Biochemist: The target is a DNA repair protein MmcB-related protein from Alphaproteobacteria.

Target sequence: MNDIVDNGILGGSIPSPSLGGPQSDVAREICRGVVRLLAAHGLAAISEMPLPNGRRADVIGIAPDGGIWIVEIKSCLEDFRADHKWPEYREYSDRLFFAVLPVFPLDVLPGETGLIVADRYGGEILRPAPDHRLAAPRRKAMTLRIARASASRLSVLLDPTLPAAIGRDIFDV

Starting minibinder: MTLREKVYKRVNEIMKKLGVSPEKRKIIMRRVNRIFDMTPKSIGEDDFKRLILLFSVIIEYIK

Folding the sequences together gives this model.
């Protein structure tokens, strides 16, 4: 979520490549609006979560029925054009969305994903994502991974010395 | 006029111009209300243009 909490809580990895500059600020604004939108739809969200394939999801939402949504934020056209690996997120989600600012040229985005427009105040789902239901073992593994990441982040938020104090990689999720 | 009232007025003008149905107008106005209900009073006049652009995009997709 925010740079300090998300980056520090996961320990042992660079949890967020939220580099300084105007594009990282835009990505943070979109993320805030996405999280607010997901909450309005009943989903809890975690940001900047590492996946087993080495990628990091910008936002993962988990629905009351256990549905797993991944939202990939593209702050500008160049950001989208540079990302040739976004299809890999389908392996870890039931629904995959791109989220962009209202000024983004929407027609360049792939039609096979959902589409969110958002700013720092909120957003809207413009196009629903196709439902590519995860197989039960993958869903169970992802649910556990999300739960462990969320619990670890909360623990470190409450006690920032915890990763250094115990030296265990239980905070690698 | 408050920022919320200005956004209401402009969003309604856009919807009338585009002939948005009464049912879809309700959907759009729920979205406007949600943003203001979730957003603290610190939204400034500089945010008016951003909010109008956001809702213009939403209207085009829902209408």
């Amino acid at each position: 979520m925010n740079d300090i909490v998300d980056n520090g809580i996961l320990g042992g990895s660079i949890p967020s490549p939220s580099l300084g500059g105007p594009q990282s600020d835009v990505a943070r604004e979109i993320c805030r609006g996405v999280v607010r939108l997901l909450a309005a739809h009943g989903l809890a969200a975690i940001s900047e979560m590492p996946l087993p394939n080495g990628r990091r999801a910008d936002v993962i939402g988990i629905a009351p029925d256990g549905g797993i949504w991944i939202v990939e934020i593209k702050s500008c056209l160049e950001d989208f054009r540079a990302d040739h690996k976004w299809p890999e997120y389908r392996e870890y989600s039931d629904r995959l969305f791109f989220a962009v600012l209202p000024v983004f040229p929407l027609d360049v985005l792939p039609g096979e994903t959902g589409l969110i427009v958002a700013d720092r105040y909120g957003g809207e789902i413009l196009r629903p994502a196709p439902d590519h239901r995860l197989a039960a073992p993958r869903r169970k593994a992802m649910t556990l991974r999300i739960a462990r990441a969320s619990a670890s982040r909360l623990s470190v938020l409450l006690d920032p010395t915890l990763p250094a104090a115990i030296g265990r990689d239980i905070f690698d999720v | 006029m408050t920022l919320r009232e200005k956004v209401y007025k402009r969003v309604n003008e856009i919807m009338k111009k585009l002939g948005v149905s009464p049912e879809k107008r309700k959907i759009i106005m729920r979205r406007v209300n949600r943003i203001f209900d979730m957003t603290p009073k610190s939204i400034g006049e500089d945010d008016f243009k951003r909010l109008i652009l956001l809702f213009s995009v939403i209207i085009e997709y829902i209408k």

Structural biologist: Nothing here is measured: every structure and every effect on binding is a model's prediction.

Biochemist: What does I62F do, at the end of the binder's third helix?

Structural biologist: The modelled interface improves greatly, and this becomes the current lead. Ile62 has no lasting contact with the target, whereas Phe62 rests against target Leu126. The larger ring probably reaches a hydrophobic surface that isoleucine cannot. Elsewhere, binder Ile35 and Arg50 settle against target Gly123 and Arg120 respectively, while binder Ile43 leaves target Tyr121.

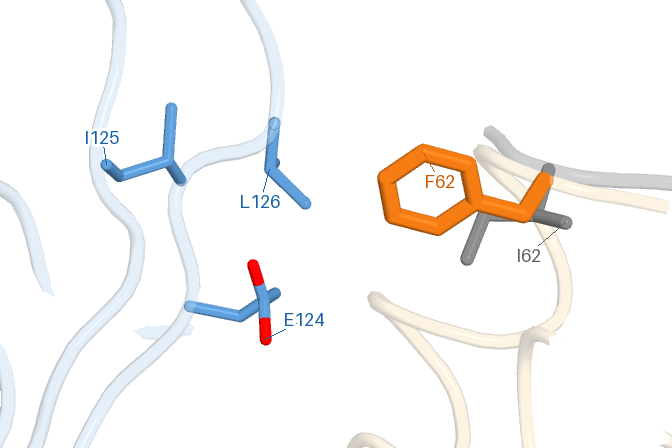
I62F near target Glu124, Ile125 and Leu126, with the old side chain gray, the new one orange and target residues blue. In every panel, a dashed line is a polar contact in that particular model; some don't hold up in repeat predictions, and the text doesn't count them.

Biochemist: And the same substitution earlier in that helix, I52F?

Structural biologist: It is predicted to be harmful, so Ile52 stays. Neither side chain holds onto the target, which suggests an indirect effect. The binder's loop gains contact with target Tyr121, but the losses include the salt bridge from binder Asp47 to target Arg120.

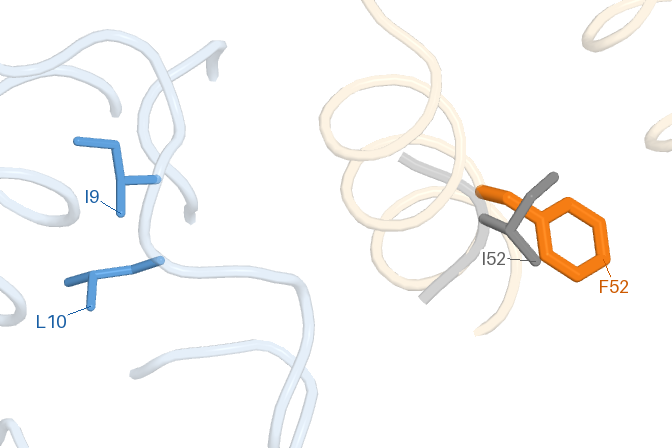
I52F with target Ile9 and Leu10.

Biochemist: How about I14Q, in the first helix?

Structural biologist: The modelled interface holds steady, and the change is not kept. Neither the hydrophobic isoleucine nor the polar glutamine engages the target.

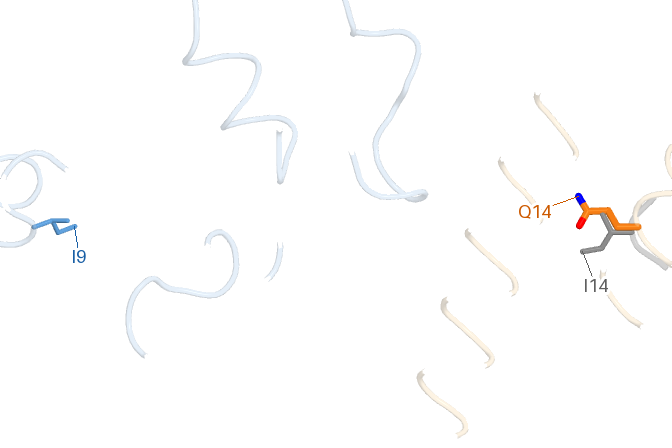
I14Q with target Ile9.

Biochemist: What comes of L54F, in the third helix?

Structural biologist: The modelled interface deteriorates. Binder Leu54 nestles against target Pro102, Val117 and Asp119. Phenylalanine keeps the first two and spreads to target Ala118, Gly122 and Gly123, but binder Val57 loses target Val117, and binder Asp47 loses its salt bridge. The ring may be too bulky to fit without shifting its neighbours.

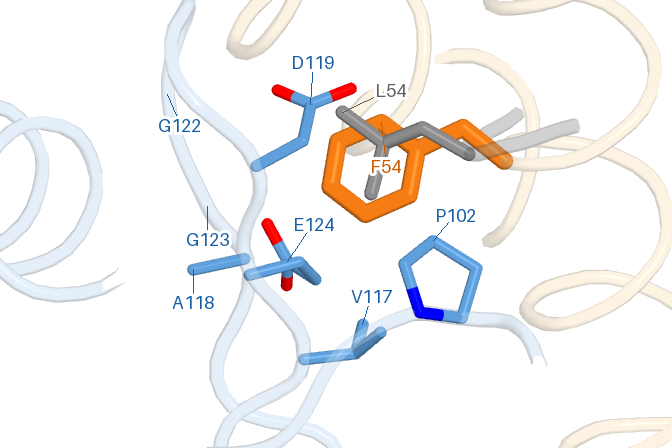
L54F among target Pro102, Val117, Ala118, Gly122 and Gly123.

Biochemist: And a smaller residue there, L54A?

Structural biologist: That is predicted to be very harmful, and Leu54 stays. The variant cannot be placed reliably on the target, so its contacts are unknown. A lone methyl group presumably leaves a gap where leucine covers target Pro102 and Val117.

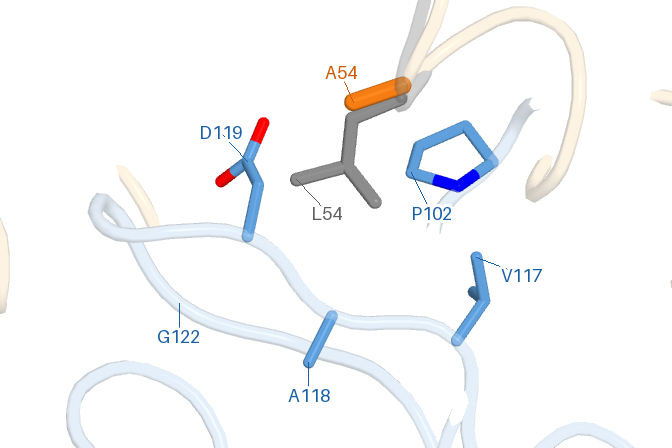
L54A overlaid on the earlier design's pose, near target Pro102, Val117 and Asp119.

Biochemist: What happens with I58V, one turn along?

Structural biologist: It is predicted to be harmless, though it is not adopted. Valine is one carbon smaller yet still lies against target Glu124, as isoleucine does. Other contacts come and go with no clear net effect.

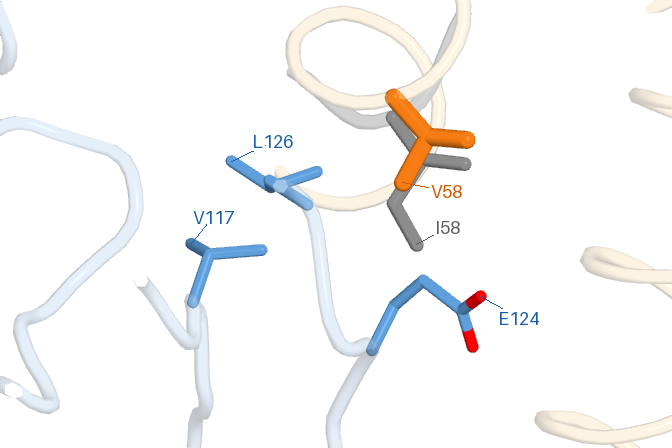
I58V with target Val117, Glu124 and Leu126.

Biochemist: How does L53I fare, also in the third helix?

Structural biologist: This step makes the modelled interface deteriorate, so the current lead stands. Leu53 sits against target Pro102 and Val103, while isoleucine only grazes them, and binder Val57 loses target Val117. Branching next to the backbone may fit this helical position poorly.

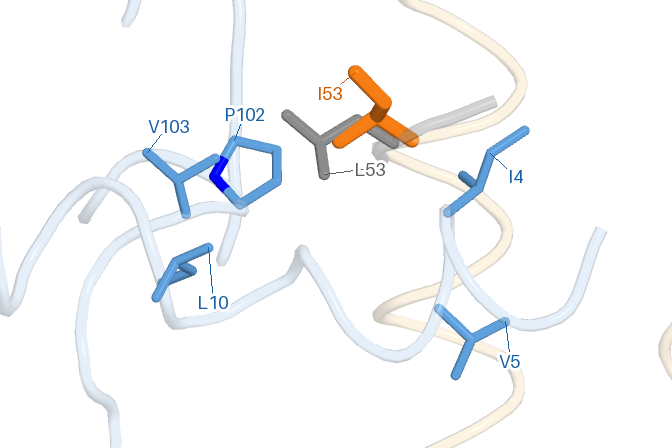
L53I with target Pro102 and Val103.

Biochemist: What about R50M, a turn earlier?

Structural biologist: The modelled interface deteriorates sharply, and arginine stays. Binder Arg50 forms a salt bridge with target Glu29 and leans on target Arg120 and Tyr121, despite the like charge of Arg120. With methionine, no dependable binding arrangement emerges. Losing the charge pair is a plausible cause, since methionine is long but neutral.

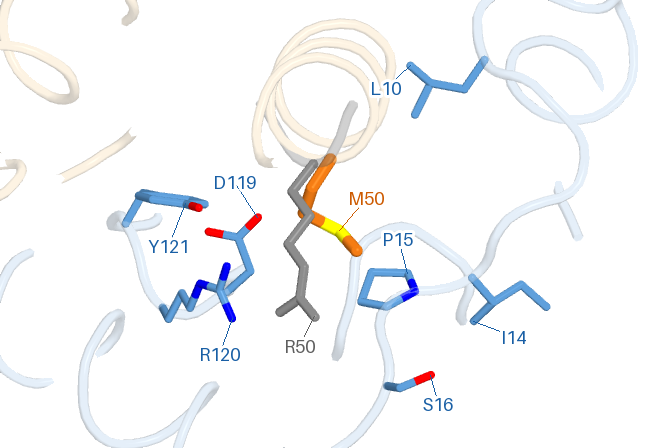
R50M overlaid on the earlier design's pose, near target Asp119, Arg120 and Tyr121.

Biochemist: Back in the first helix, what does R10Y do?

Structural biologist: It is predicted to be harmless and is left out. Trading a positive charge for an aromatic ring creates no interaction, and the arginine has no target partner to lose.

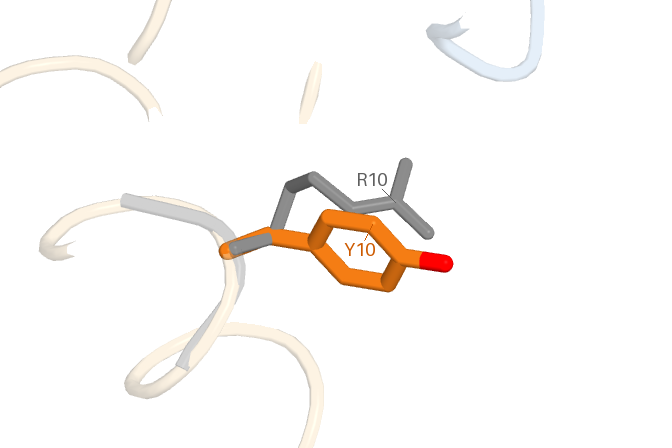
R10Y, with no target residue close enough to draw.

Biochemist: And D46N, near the start of the third helix?

Structural biologist: The change is predicted to be harmful, so Asp46 remains. In the current lead it forms a salt bridge with target Arg120. Asparagine has a similar shape but no charge, and it loses that link, which may explain the result. Binder Arg50 also stops resting against the same target arginine.

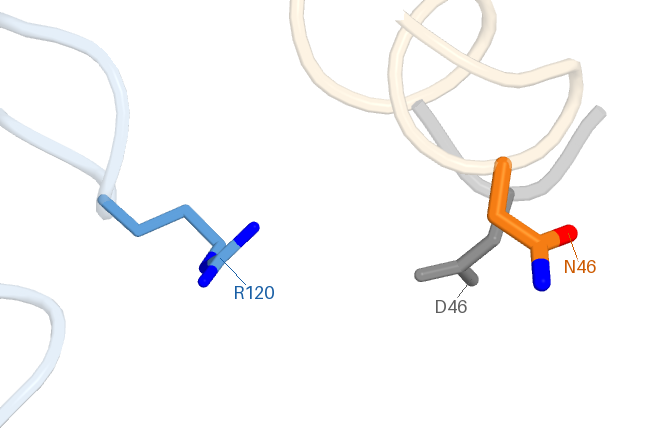
D46N with target Arg120.

Biochemist: What does G44P do, in the loop before that helix?

Structural biologist: The modelled interface improves, making this the current lead. Gly44 has no regular target partner, and Pro44 only brushes target Tyr121. However, binder Pro40 and Ile43 now close against that tyrosine, while binder Arg50 withdraws from it and from the positive charge of target Arg120. Proline restricts the backbone, so it may hold the loop in a suitable shape.

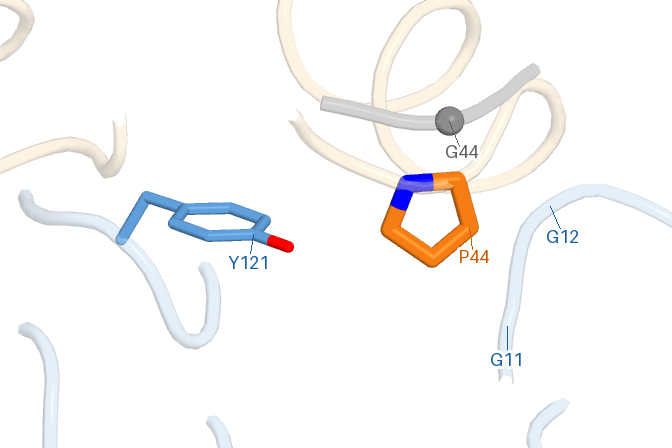
G44P with target Gly11, Gly12 and Tyr121.

Biochemist: How does P44V compare at the same position?

Structural biologist: It is predicted to be very harmful, so proline stays. Valine makes no lasting target contact, binder Pro40 leaves target Tyr121, and binder Arg50 again approaches the like charge of target Arg120. That suggests proline's backbone geometry matters more than its hydrophobic carbons.

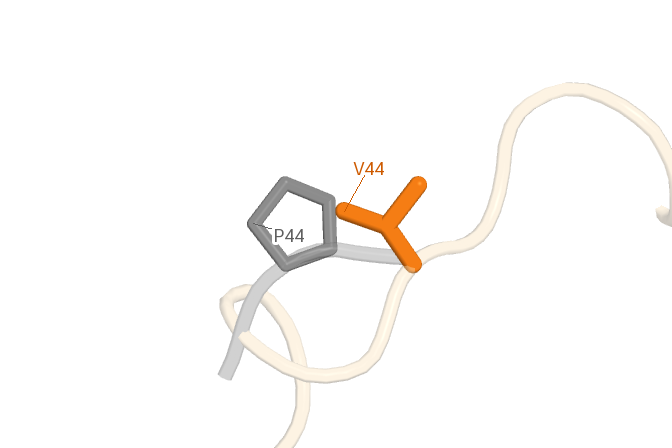
P44V, with no target residue near enough to show.

Biochemist: What about D46Y, in the third helix?

Structural biologist: The modelled interface deteriorates, and the change is dropped. In the current lead, Asp46 no longer has a persistent target contact, and tyrosine gains none, so the contacts don't explain this. Both replacements remove a negative charge, which might matter even without a fixed salt bridge.

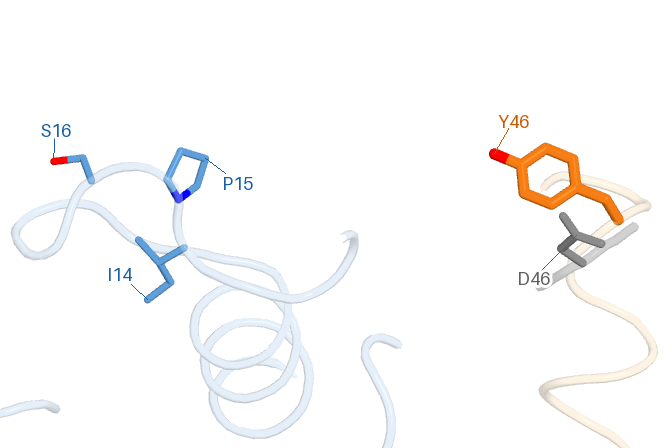
D46Y with target Ile14, Pro15 and Ser16.

Biochemist: In the second helix, what follows from R34Y?

Structural biologist: That step is predicted to be harmful, and Arg34 stays. The arginine touches target Ala40, hydrogen-bonds to the backbone of target Gly123 and forms a salt bridge with target Glu124. Tyrosine still touches Ala40 but hydrogen-bonds to the target backbone at Arg36 and Ala40 instead. Those bonds apparently cannot replace the charged link to the target's strand.

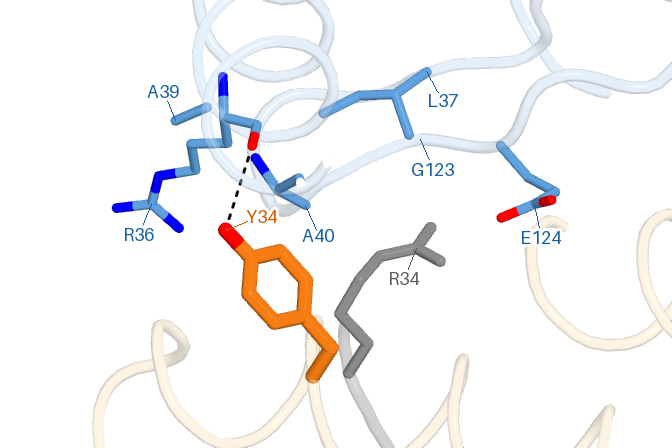
R34Y with target Arg36, Ala40, Gly123 and Glu124.

Biochemist: And R31K, a turn earlier?

Structural biologist: It is predicted to be helpful and joins the current lead. Like arginine, lysine lies against target Glu124 and forms a salt bridge with it. Binder Phe62 now reaches that glutamate too. Perhaps the smaller charged group leaves more room for the ring.

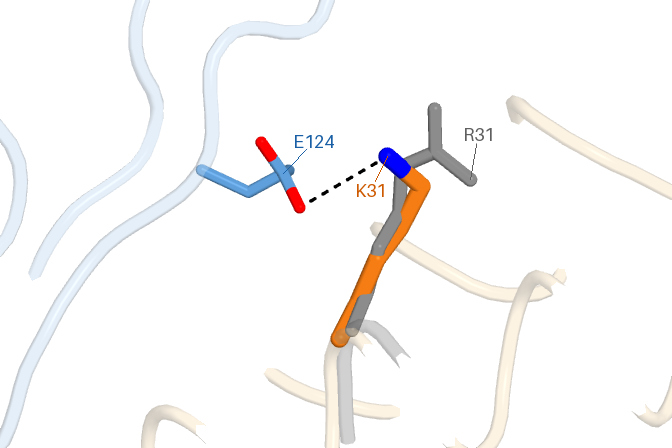
R31K with target Glu124.

Biochemist: What does F36L do, in the same helix?

Structural biologist: The modelled interface improves, and the change is carried forward. Neither residue has a stable contact with the target, so the contacts offer no explanation. An effect on the binder's own packing is possible, but that is conjecture.

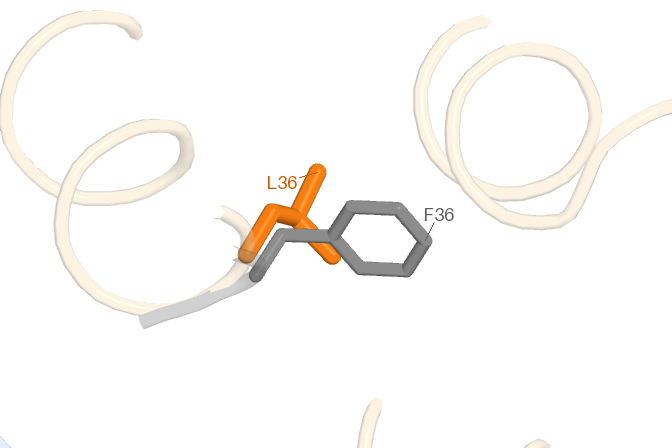
F36L, with no target residue within drawing range.

Biochemist: How about L54I, in the third helix?

Structural biologist: This one is predicted to be harmless, and the current lead keeps leucine. Isoleucine retains target Pro102, Val117 and Asp119 and adds Ala118. Binder Arg50 gains a salt bridge to target Asp119, while binder Arg34 loses its hydrogen bond to the target backbone. Set beside alanine and phenylalanine, this suggests the site suits a medium-sized aliphatic side chain.

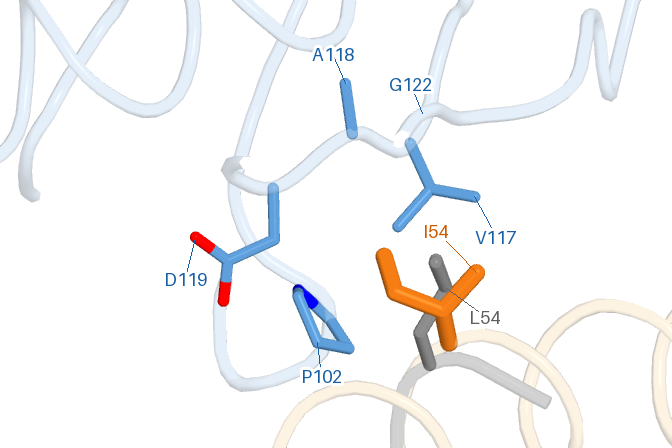
L54I among target Pro102, Val117, Ala118 and Asp119.

Biochemist: What comes of reversing a charge in the first helix, with K16D?

Structural biologist: The modelled interface is essentially unchanged, and Lys16 stays. Neither residue pairs with the target, which probably explains why the sign of the charge matters little.

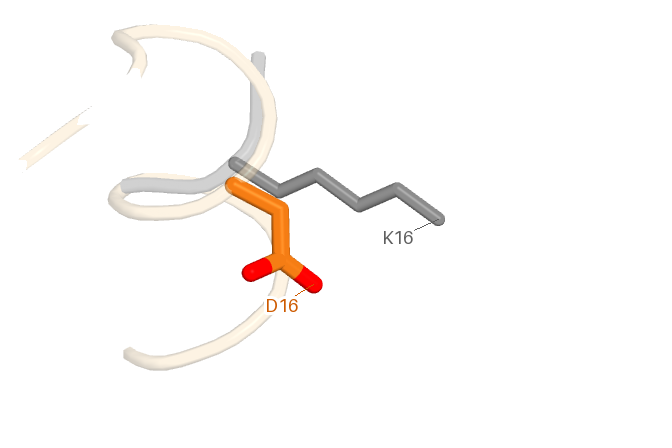
K16D, with no target residue close enough to show.

Biochemist: And L53A, in the third helix?

Structural biologist: It is predicted to be harmless but is not taken up. Leu53 now rests only on target Pro102, which alanine scarcely reaches. Since that loss is tolerated, isoleucine's earlier cost may reflect its shape more than lost contact, although the two changes are made on different leads.

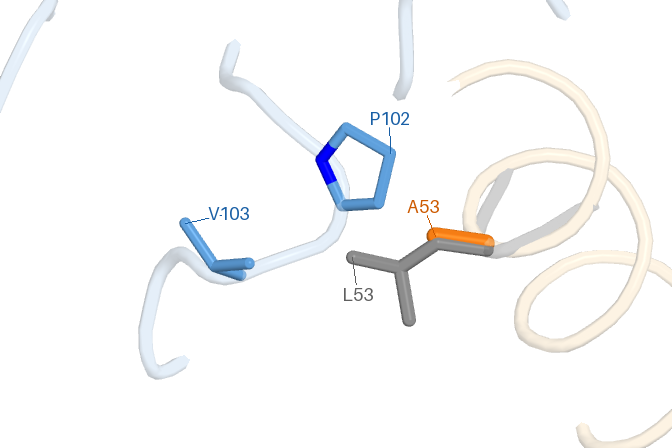
L53A with target Pro102 and Val103.

Biochemist: Which design comes out best overall?

Structural biologist: The one carrying I62F, G44P, R31K and F36L. Its modelled interface improves greatly over the start and is predicted with confidence.

Final sequence: MTLREKVYKRVNEIMKKLGVSPEKRKIIMRKVNRILDMTPKSIPEDDFKRLILLFSVIIEYFK

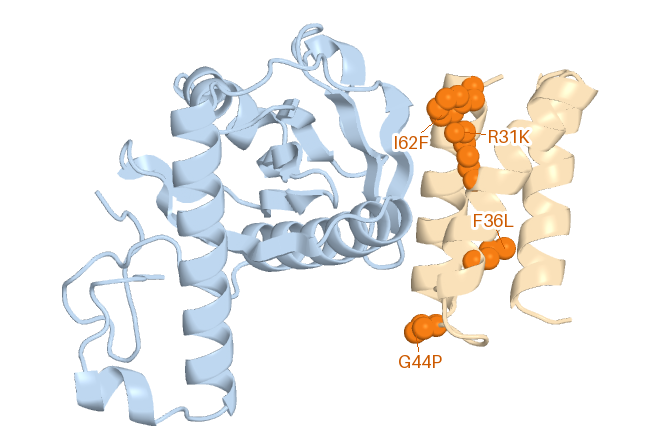
The final complex, with the target pale blue, the binder pale orange and the side chains that differ from the start as orange spheres.

Biochemist: So what does this target want from a binder?

Structural biologist: The predictions favor a hydrophobic face on the binder's third helix. Leu54 and Val57 cover target Pro102 and Val117, with leucine or isoleucine the preferred size at 54. The binder's aromatic Tyr61 and Phe62 meet target Leu126.

They also favor positive side chains on the second helix, Lys31 and Arg34, paired with target Glu124, while binder Met38 lies against target Arg36. Binder Ile35, Thr39, Pro40, Ile43 and Asp47 gather around target Tyr121, probably helped by proline at loop position 44. Leucine is preferred to phenylalanine at binder position 36, for unclear reasons.

In the binder, the predictions argue against alanine or phenylalanine at 54, isoleucine at 53, phenylalanine at 52, valine at 44 and tyrosine at 34. They also favor keeping the charged Asp46 and Arg50, even though neither holds a lasting target contact in the final model.